Stepwise changes to a nanobody against Nitrospina ribosome hibernation promoting factor

The target was the ribosome hibernation promoting factor from Nitrospina.

Target sequence: MKLTVAGRKIKVTQAIEDHLHKKIKKSLHSLPDSADVQVALTVEKYRHFAEVTVKTTGYSVHAESETDDLYTAMDDAVEKAEKQLKKHKDRSKSIKIKKNTAEKDKQVS

Starting nanobody, numbered sequentially rather than by an antibody scheme: QLQLVESGGGLVQAGGSMRLSCAASRNPNIFFMGWHRQAPGKQRELVAKIFSRSPEYADSVKGRFTISRDNTKNTVYLQMNSLKVEDTAVYYCAAEDLVTGETYWGQGTQVTVSS

This is the structural model for those sequences.
């Protein structure tokens, strides 16, 4: 699992990256090693925004949260992503072969 | 390795409106997404950019243009209202990777504003 954290108007410290890594490992521990997790953080006055995108082979999920605390926003966004991944996993078991006719993100150009 | 494809350009009368779209080949949430423009004989200039929910605008377009994004479609939009002849230019979508500092560009779409 690869984690990338980008921030605007927030300095992405080692503490922030370590917190996200720990939370993602706990909440999303079933992700394959090839999974790509991208986190975007920003702040405007008292509003803290966290966006989490999880990309694996064949699908991705996106979740976001806005709160008055950065760590709460990050945790909430990760938990929302977990819920979406659980939904997708259940669907994928049921219809995976029929769903794989599209060659998402395999384009060369 | 991010690919950007602009669409929505064309001919419009002054005072009119036009919406540009920029489709990204993957989710651009960690990128500073933006629109630049280049008129004939002029340097390319920033028009608008957005990271997460935070837009920024050039003074010449404030109040007339709105940048937005749809994370479910990997698409960034530029809504252009109250268009002026001086807005005539090739408009380019750009994505700045804030982690690596690398910038990706689209091929551009022509916007022509006639009086």
């Amino acid at each position: 699992m690869k984690l990338t954290v980008a921030g605007r108007k927030i300095k992405v410290t080692q503490a922030i990256e370590d917190h996200l890594h720990k939370k993602i490992k706990k909440s999303l521990h079933s992700l394959p090693d090839s999974a790509d997790v991208q986190v975007a953080l920003t702040v405007e006055k008292y509003r803290h925004f966290a966006e989490v995108t999880v990309k694996t082979t064949g699908y991705s999920v996106h979740a976001e949260s806005e709160t008055d605390d950065l760590y709460t926003a990050m945790d909430d966004a990760v938990e929302k992503a977990e819920k979406q991944l659980k939904k997708h996993k259940d669907r994928s078991k049921s219809i995976k072969i029929k769903k794989n006719t599209a060659e998402k993100d395999k384009q060369v150009s | 390795q991010l690919q950007l494809v602009e669409s929505g350009g064309g001919l419009v009368q002054a005072g009119g409106s036009m919406r540009l779209s920029c489709a990204a080949s993957r989710n651009p949430n960690i990128f500073f997404m933006g629109w630049h423009r280049q008129a004939p004989g002029k340097q390319r200039e920033l028009v608008a950019k957005i990271f997460s929910r935070s837009p920024e605008y050039a003074d010449s377009v404030k109040g007339r243009f709105t940048i937005s994004r749809d994370n479910t479609k990997n698409t960034v939009y530029l809504q252009m209202n109250s268009l002026k002849v001086e807005d005539t230019a090739v408009y380019y979508c750009a994505a700045e990777d804030l982690v690596t500092g690398e910038t990706y560009w689209g091929q551009g779409t022509q916007v022509t504003v006639s009086s």

All structures were computer models, and each effect on binding was predicted from them rather than measured.

Round 1 combined I30->A and S52->L. In the binder's CDR1, I30 lay against target T4, A6 and Q38, while S52 in CDR2 touched target T42 and hydrogen bonded to E51. The variant ranked far lower than the starting design and could not be placed reliably. Either the loss of nonpolar surface at 30 or the added bulk at 52 could have been responsible.

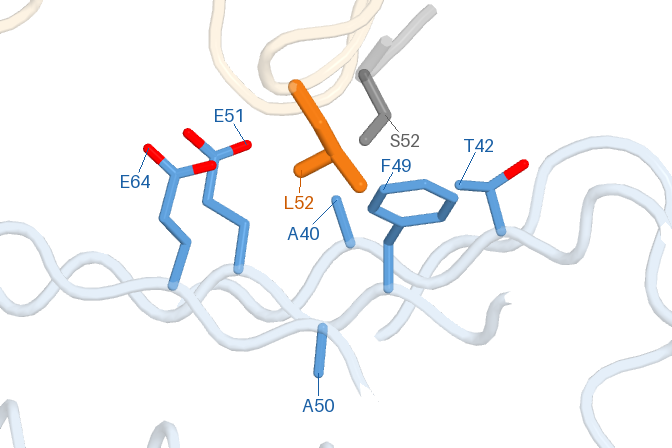
S52->L near target T42, F49 and E51, with the old side chain gray, the new one orange and target residues blue. Dashes in these pictures mark polar contacts in a single prediction; the description keeps to bonds found in a majority of the models.

Round 2 made the single change S52->K, replacing the hydroxyl that bonded to target E51. This was predicted to be strongly deleterious, and no dependable binding geometry emerged. Although lysine can pair with glutamate, its long, charged side chain may have fitted poorly so close to the target's strands.

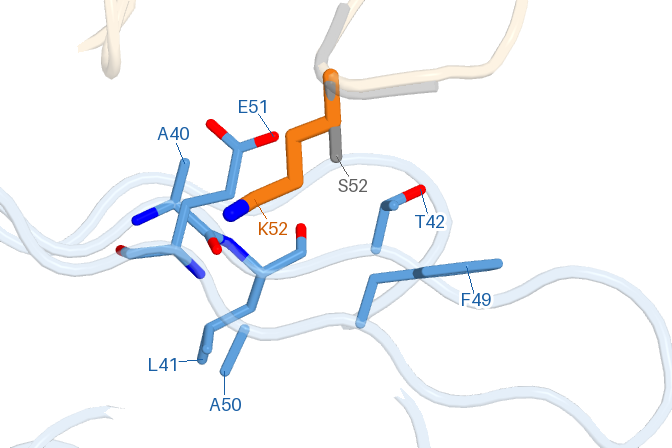
S52->K laid onto the earlier design's pose, beside target A40, T42 and E51.

Round 3 paired F51->Y in CDR2 with L98->H in CDR3. Binder F51 covered target A6, G7, R8, A40 and T42, whereas L98 only grazed G7. The pair scored far below the starting design, with an uncertain placement. The broad contacts of F51 made it the likelier cause, but the two effects were not separated.

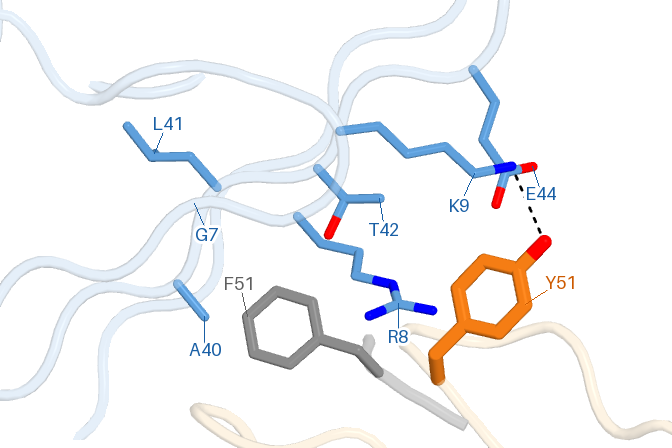
F51->Y among target G7, R8, A40 and T42.

In round 4, F51->Y was combined with L98->K, putting a positive charge where the binder had skimmed target G7. The modelled interaction became much weaker, and the orientation was unresolved. The tyrosine shared by both rounds was the simplest explanation, although each change at 98 might also have contributed.

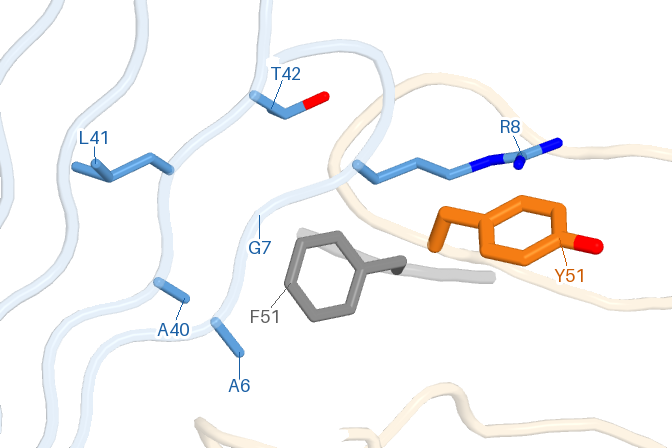
F51->Y superimposed on the earlier design's pose, with target A6, G7, R8 and A40.

Round 5 introduced V99->R in CDR3, where valine had only just reached target T4, V5 and A6. The variant ranked higher and became the working design. Binder R99 rested against target T4, while S52 lost its contact with target T42. No new salt bridge appeared, so arginine's longer reach may have mattered more than its charge.

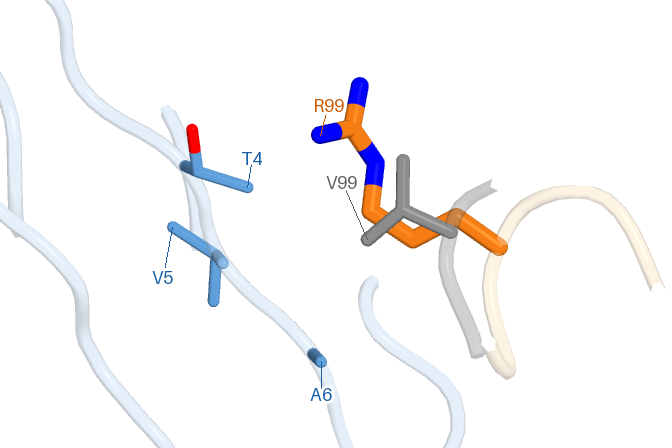
V99->R alongside target T4, V5 and A6.

Round 6 tested I30->L, exchanging the binder residue over target T4, A6 and Q38 for its isomer. The change was predicted to impair binding severely and gave no trustworthy complex. Since size and hydrophobicity were conserved, shape was the probable cause: isoleucine branches at the beta carbon, next to the backbone, and leucine one carbon farther out.

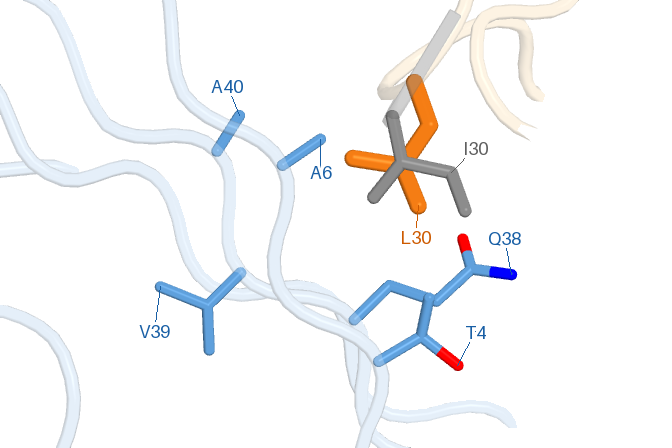
I30->L facing target T4, A6, Q38 and A40.

Round 7 changed two CDR2 neighbours, R53->T and S54->L. Binder R53 had leaned on target F49 and formed salt bridges with E64 and E66, and S54 had hydrogen bonded to target E44. Together they were predicted to be neutral and were not kept. T53 barely reached target F49 and E64, while L54 settled against T42 and F49. New nonpolar contact may have offset the lost polar interactions.

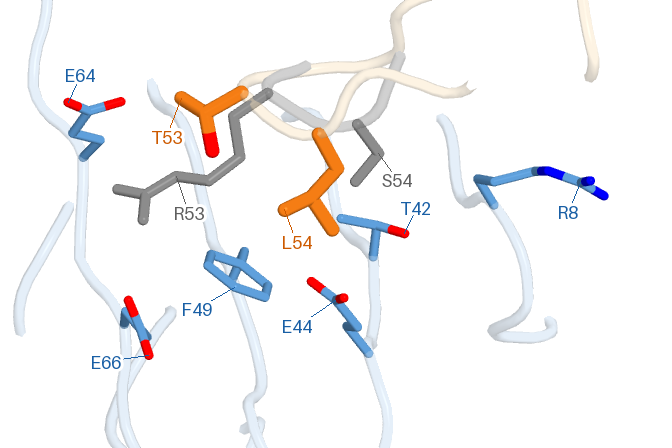
R53->T and S54->L with target T42, E44, F49, E64 and E66.

In round 8, F32->L replaced a CDR1 aromatic ring that lay against target R8. The modelled interaction got stronger, and L32 joined R99 in the working design. Leucine retained the R8 contact, and binder E56 gained a salt bridge with target K9. The smaller side chain may have let this edge of the interface settle more favorably.

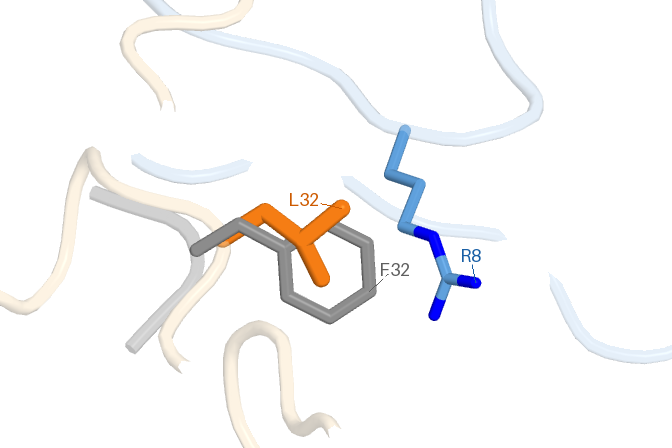
F32->L next to target R8.

Round 9 examined F51->Y alone, adding a hydroxyl to the ring that spanned target A6, G7, R8, A40 and T42. It scored far below the working design and had no reliable placement. Tyrosine was thus sufficient for a loss like those of rounds 3 and 4. Its hydroxyl probably lacked room, or a hydrogen bonding partner, on this closely fitted patch.

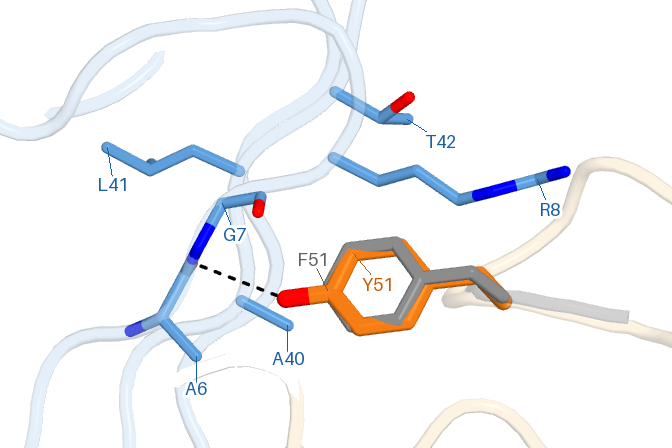
F51->Y over target A6, G7, R8, A40 and T42.

Round 10 combined N29->V and I30->F in CDR1. Binder N29 had hydrogen bonded to target T53, and I30 had contacted target T4, A6 and Q38. The variant ranked far lower, and its position on the target was uncertain. Valine cannot make a side-chain hydrogen bond and phenylalanine may have been too large, but neither change could be singled out.

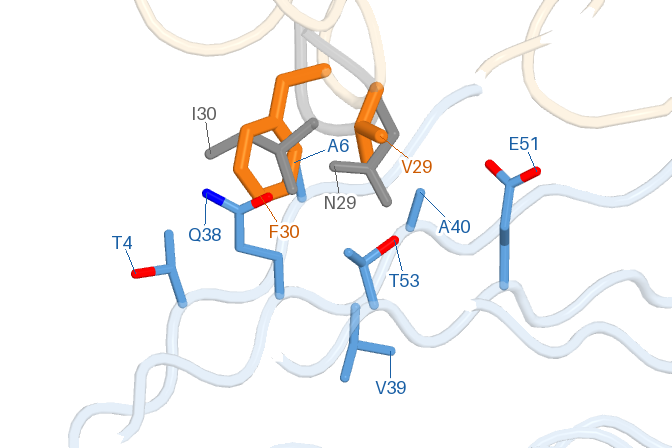
N29->V and I30->F near target T4, A6, Q38 and T53.

Round 11 brought together N27->T in CDR1 and S54->H in CDR2. Both original residues made only glancing contacts, N27 with target Q38 and T53, and S54 with target R8, T42 and E44. The pair scored about level with the working design and was set aside. T27 met target Q38 and hydrogen bonded to K55, H54 lay against target T42 and F49, and binder R53 gained contact with target E64. Binder N71 lost a hydrogen bond to target E51, which may have countered these gains.

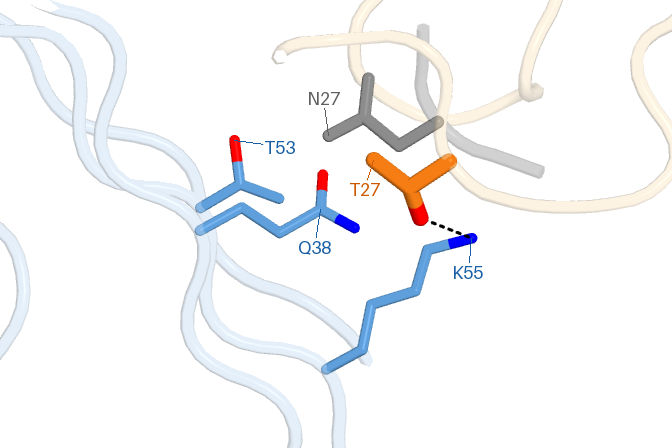
N27->T beside target Q38, T53 and K55.

Round 12 tested N27->F with S52->T, altering the light contact with target Q38 and T53 and the hydrogen bond to target E51, respectively. Predicted binding was essentially unchanged, and neither was retained. F27 reached across target Q38, K55 and S60, while T52 touched target A40 instead of bonding to E51. Added surface contact may have been traded for that bond.

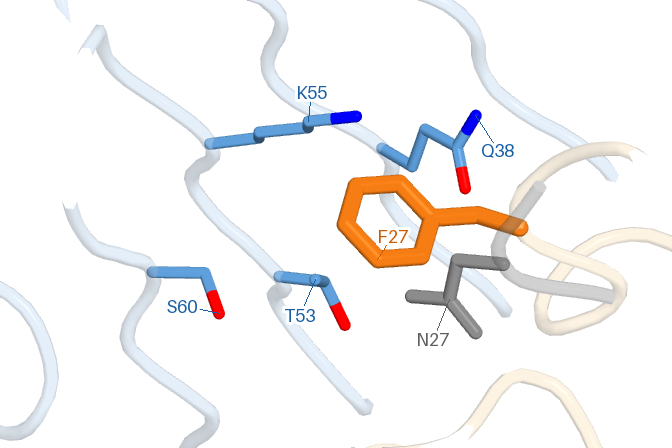
N27->F with target Q38, T53, K55 and S60.

Round 13 paired R53->N with S54->H. Binder R53 had contacted target F49 and formed a salt bridge with E66, while S54 sat loosely near target R8, T42 and E44. The combination was predicted to improve binding, and both changes entered the working design. N53 hydrogen bonded to target E64, and H54 fitted against target T42, E44 and F49 with a hydrogen bond to E44, although binder N71 again lost its bond to target E51. Histidine offers both a flat ring and polar nitrogens, which suits this mixed aromatic and acidic patch. It had not made the E44 bond in round 11, so a shorter neighbour may have helped, but the gain could be assigned only to the pair.

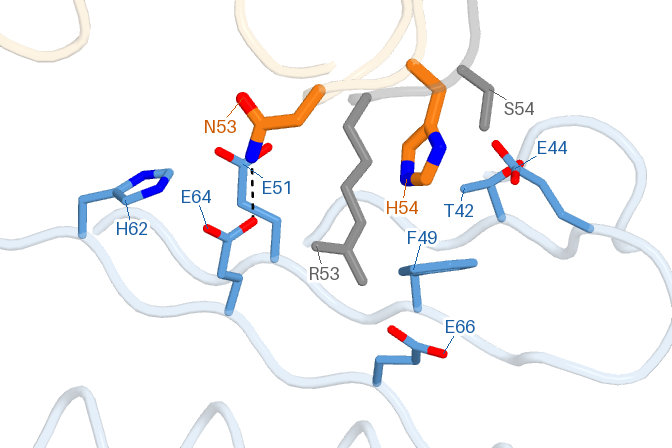
R53->N and S54->H among target T42, E44, F49, E64 and E66.

In round 14, L98->K was made alone, at a CDR3 leucine that now rested on target R8. The variant scored below the working design. K98 lost that contact and only brushed target A6 and G7, plausibly because its positive charge was repelled by the arginine.

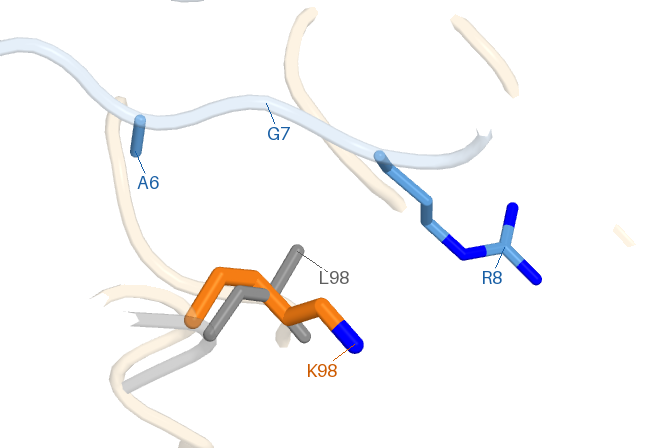
L98->K near target A6, G7 and R8.

Round 15 introduced I30->T, a smaller and more polar residue at the position facing target T4, A6 and Q38. The change was predicted to be neutral, and isoleucine stayed. T30 touched the same target residues. Threonine shares the beta branch that leucine lacks, supporting the inference that shape mattered more here than hydrophobicity.

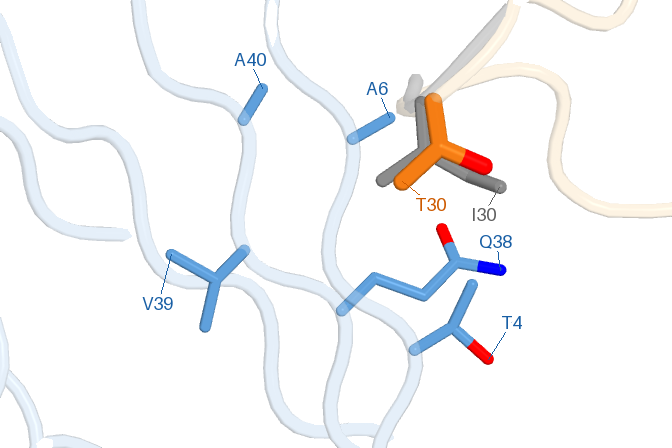
I30->T opposite target T4, A6 and Q38.

Round 16 made L32->P at the CDR1 contact with target R8. The modelled interaction weakened greatly, and no credible arrangement was found. Proline restricts the backbone and removes its amide hydrogen, so it may have distorted the binder where CDR1 enters a strand.

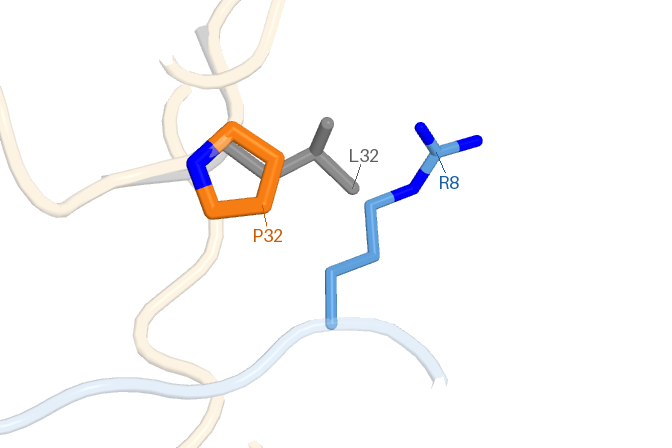
L32->P adjacent to target R8.

Round 17 tested S52->I, removing the binder hydroxyl that bonded to target E51. The variant ranked about the same as the working design and was not adopted. I52 contacted target A40, L41, T42 and E51, which may have compensated for the missing bond. Bulk alone therefore seemed an unlikely explanation for round 2, although the surrounding binder residues had since changed.

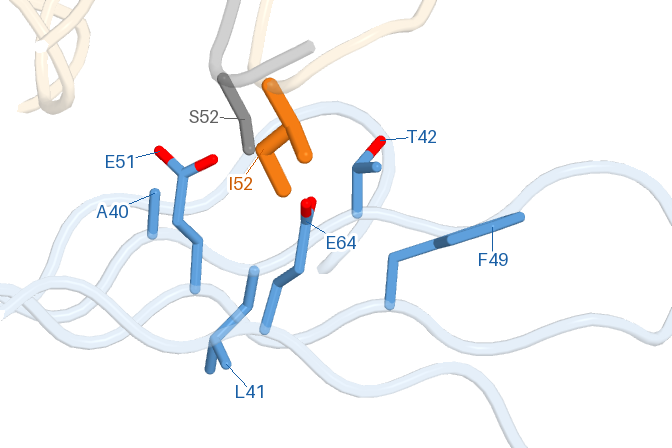
S52->I with target A40, L41, T42 and E51.

In round 18, N53->G removed the CDR2 side chain that hydrogen bonded to target E64. The modelled interaction was about as strong as before, and asparagine was kept. G53 made no consistent target contact, suggesting that the E64 bond contributed little and that the gain in round 13 owed more to H54, to the removal of arginine, or to both.

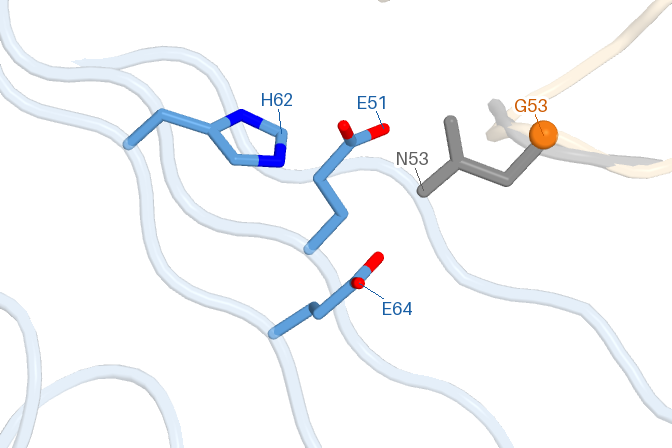
N53->G near target E51, H62 and E64.

Round 19 used F51->M to put a flexible chain in place of the ring over target A6, G7, R8, A40 and T42. It was predicted to be strongly deleterious. M51 kept target A6, R8 and A40 but lost G7 and T42. Binder N27 also lost its contacts with target Q38 and K55, and S52 its bond to target E51. New contacts from binder H54 and E56 to target R8, and from R99 to target A6, did not compensate. The rigid ring probably helped to seat the whole interface.

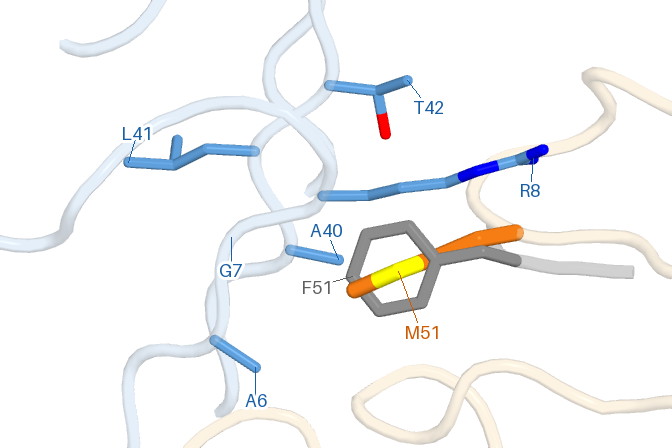
F51->M above target A6, G7, R8, A40 and T42.

The best design overall was that of round 13, carrying F32->L, R53->N, S54->H and V99->R. It ranked far higher than the starting nanobody, and its interface was predicted with moderate confidence.

Final sequence: QLQLVESGGGLVQAGGSMRLSCAASRNPNIFLMGWHRQAPGKQRELVAKIFSNHPEYADSVKGRFTISRDNTKNTVYLQMNSLKVEDTAVYYCAAEDLRTGETYWGQGTQVTVSS

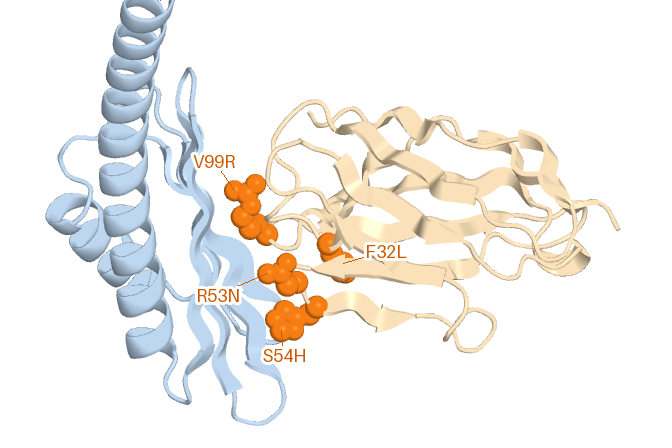
The whole final complex, with the target pale blue, the binder pale orange and side chains that differ from the start as orange spheres.

Taken together, the predictions favored a binder that matched the shape of the target's strands at two sensitive positions. Binder position 51 called for phenylalanine over target A6, G7, R8, A40 and T42, and position 30 for a beta-branched residue, isoleucine or threonine, against target T4, A6 and Q38. Around these, they favored leucines at 32 and 98 against target R8, arginine at 99 reaching target T4, and histidine at 54 against target T42, E44 and F49, accompanied by a small residue at 53. Positions 27 and 52 accepted some larger side chains, but the extra contacts brought no predicted benefit. The changes to avoid, according to the models, were tyrosine or methionine at 51, leucine at 30, proline at 32, and lysine at either 52 or 98.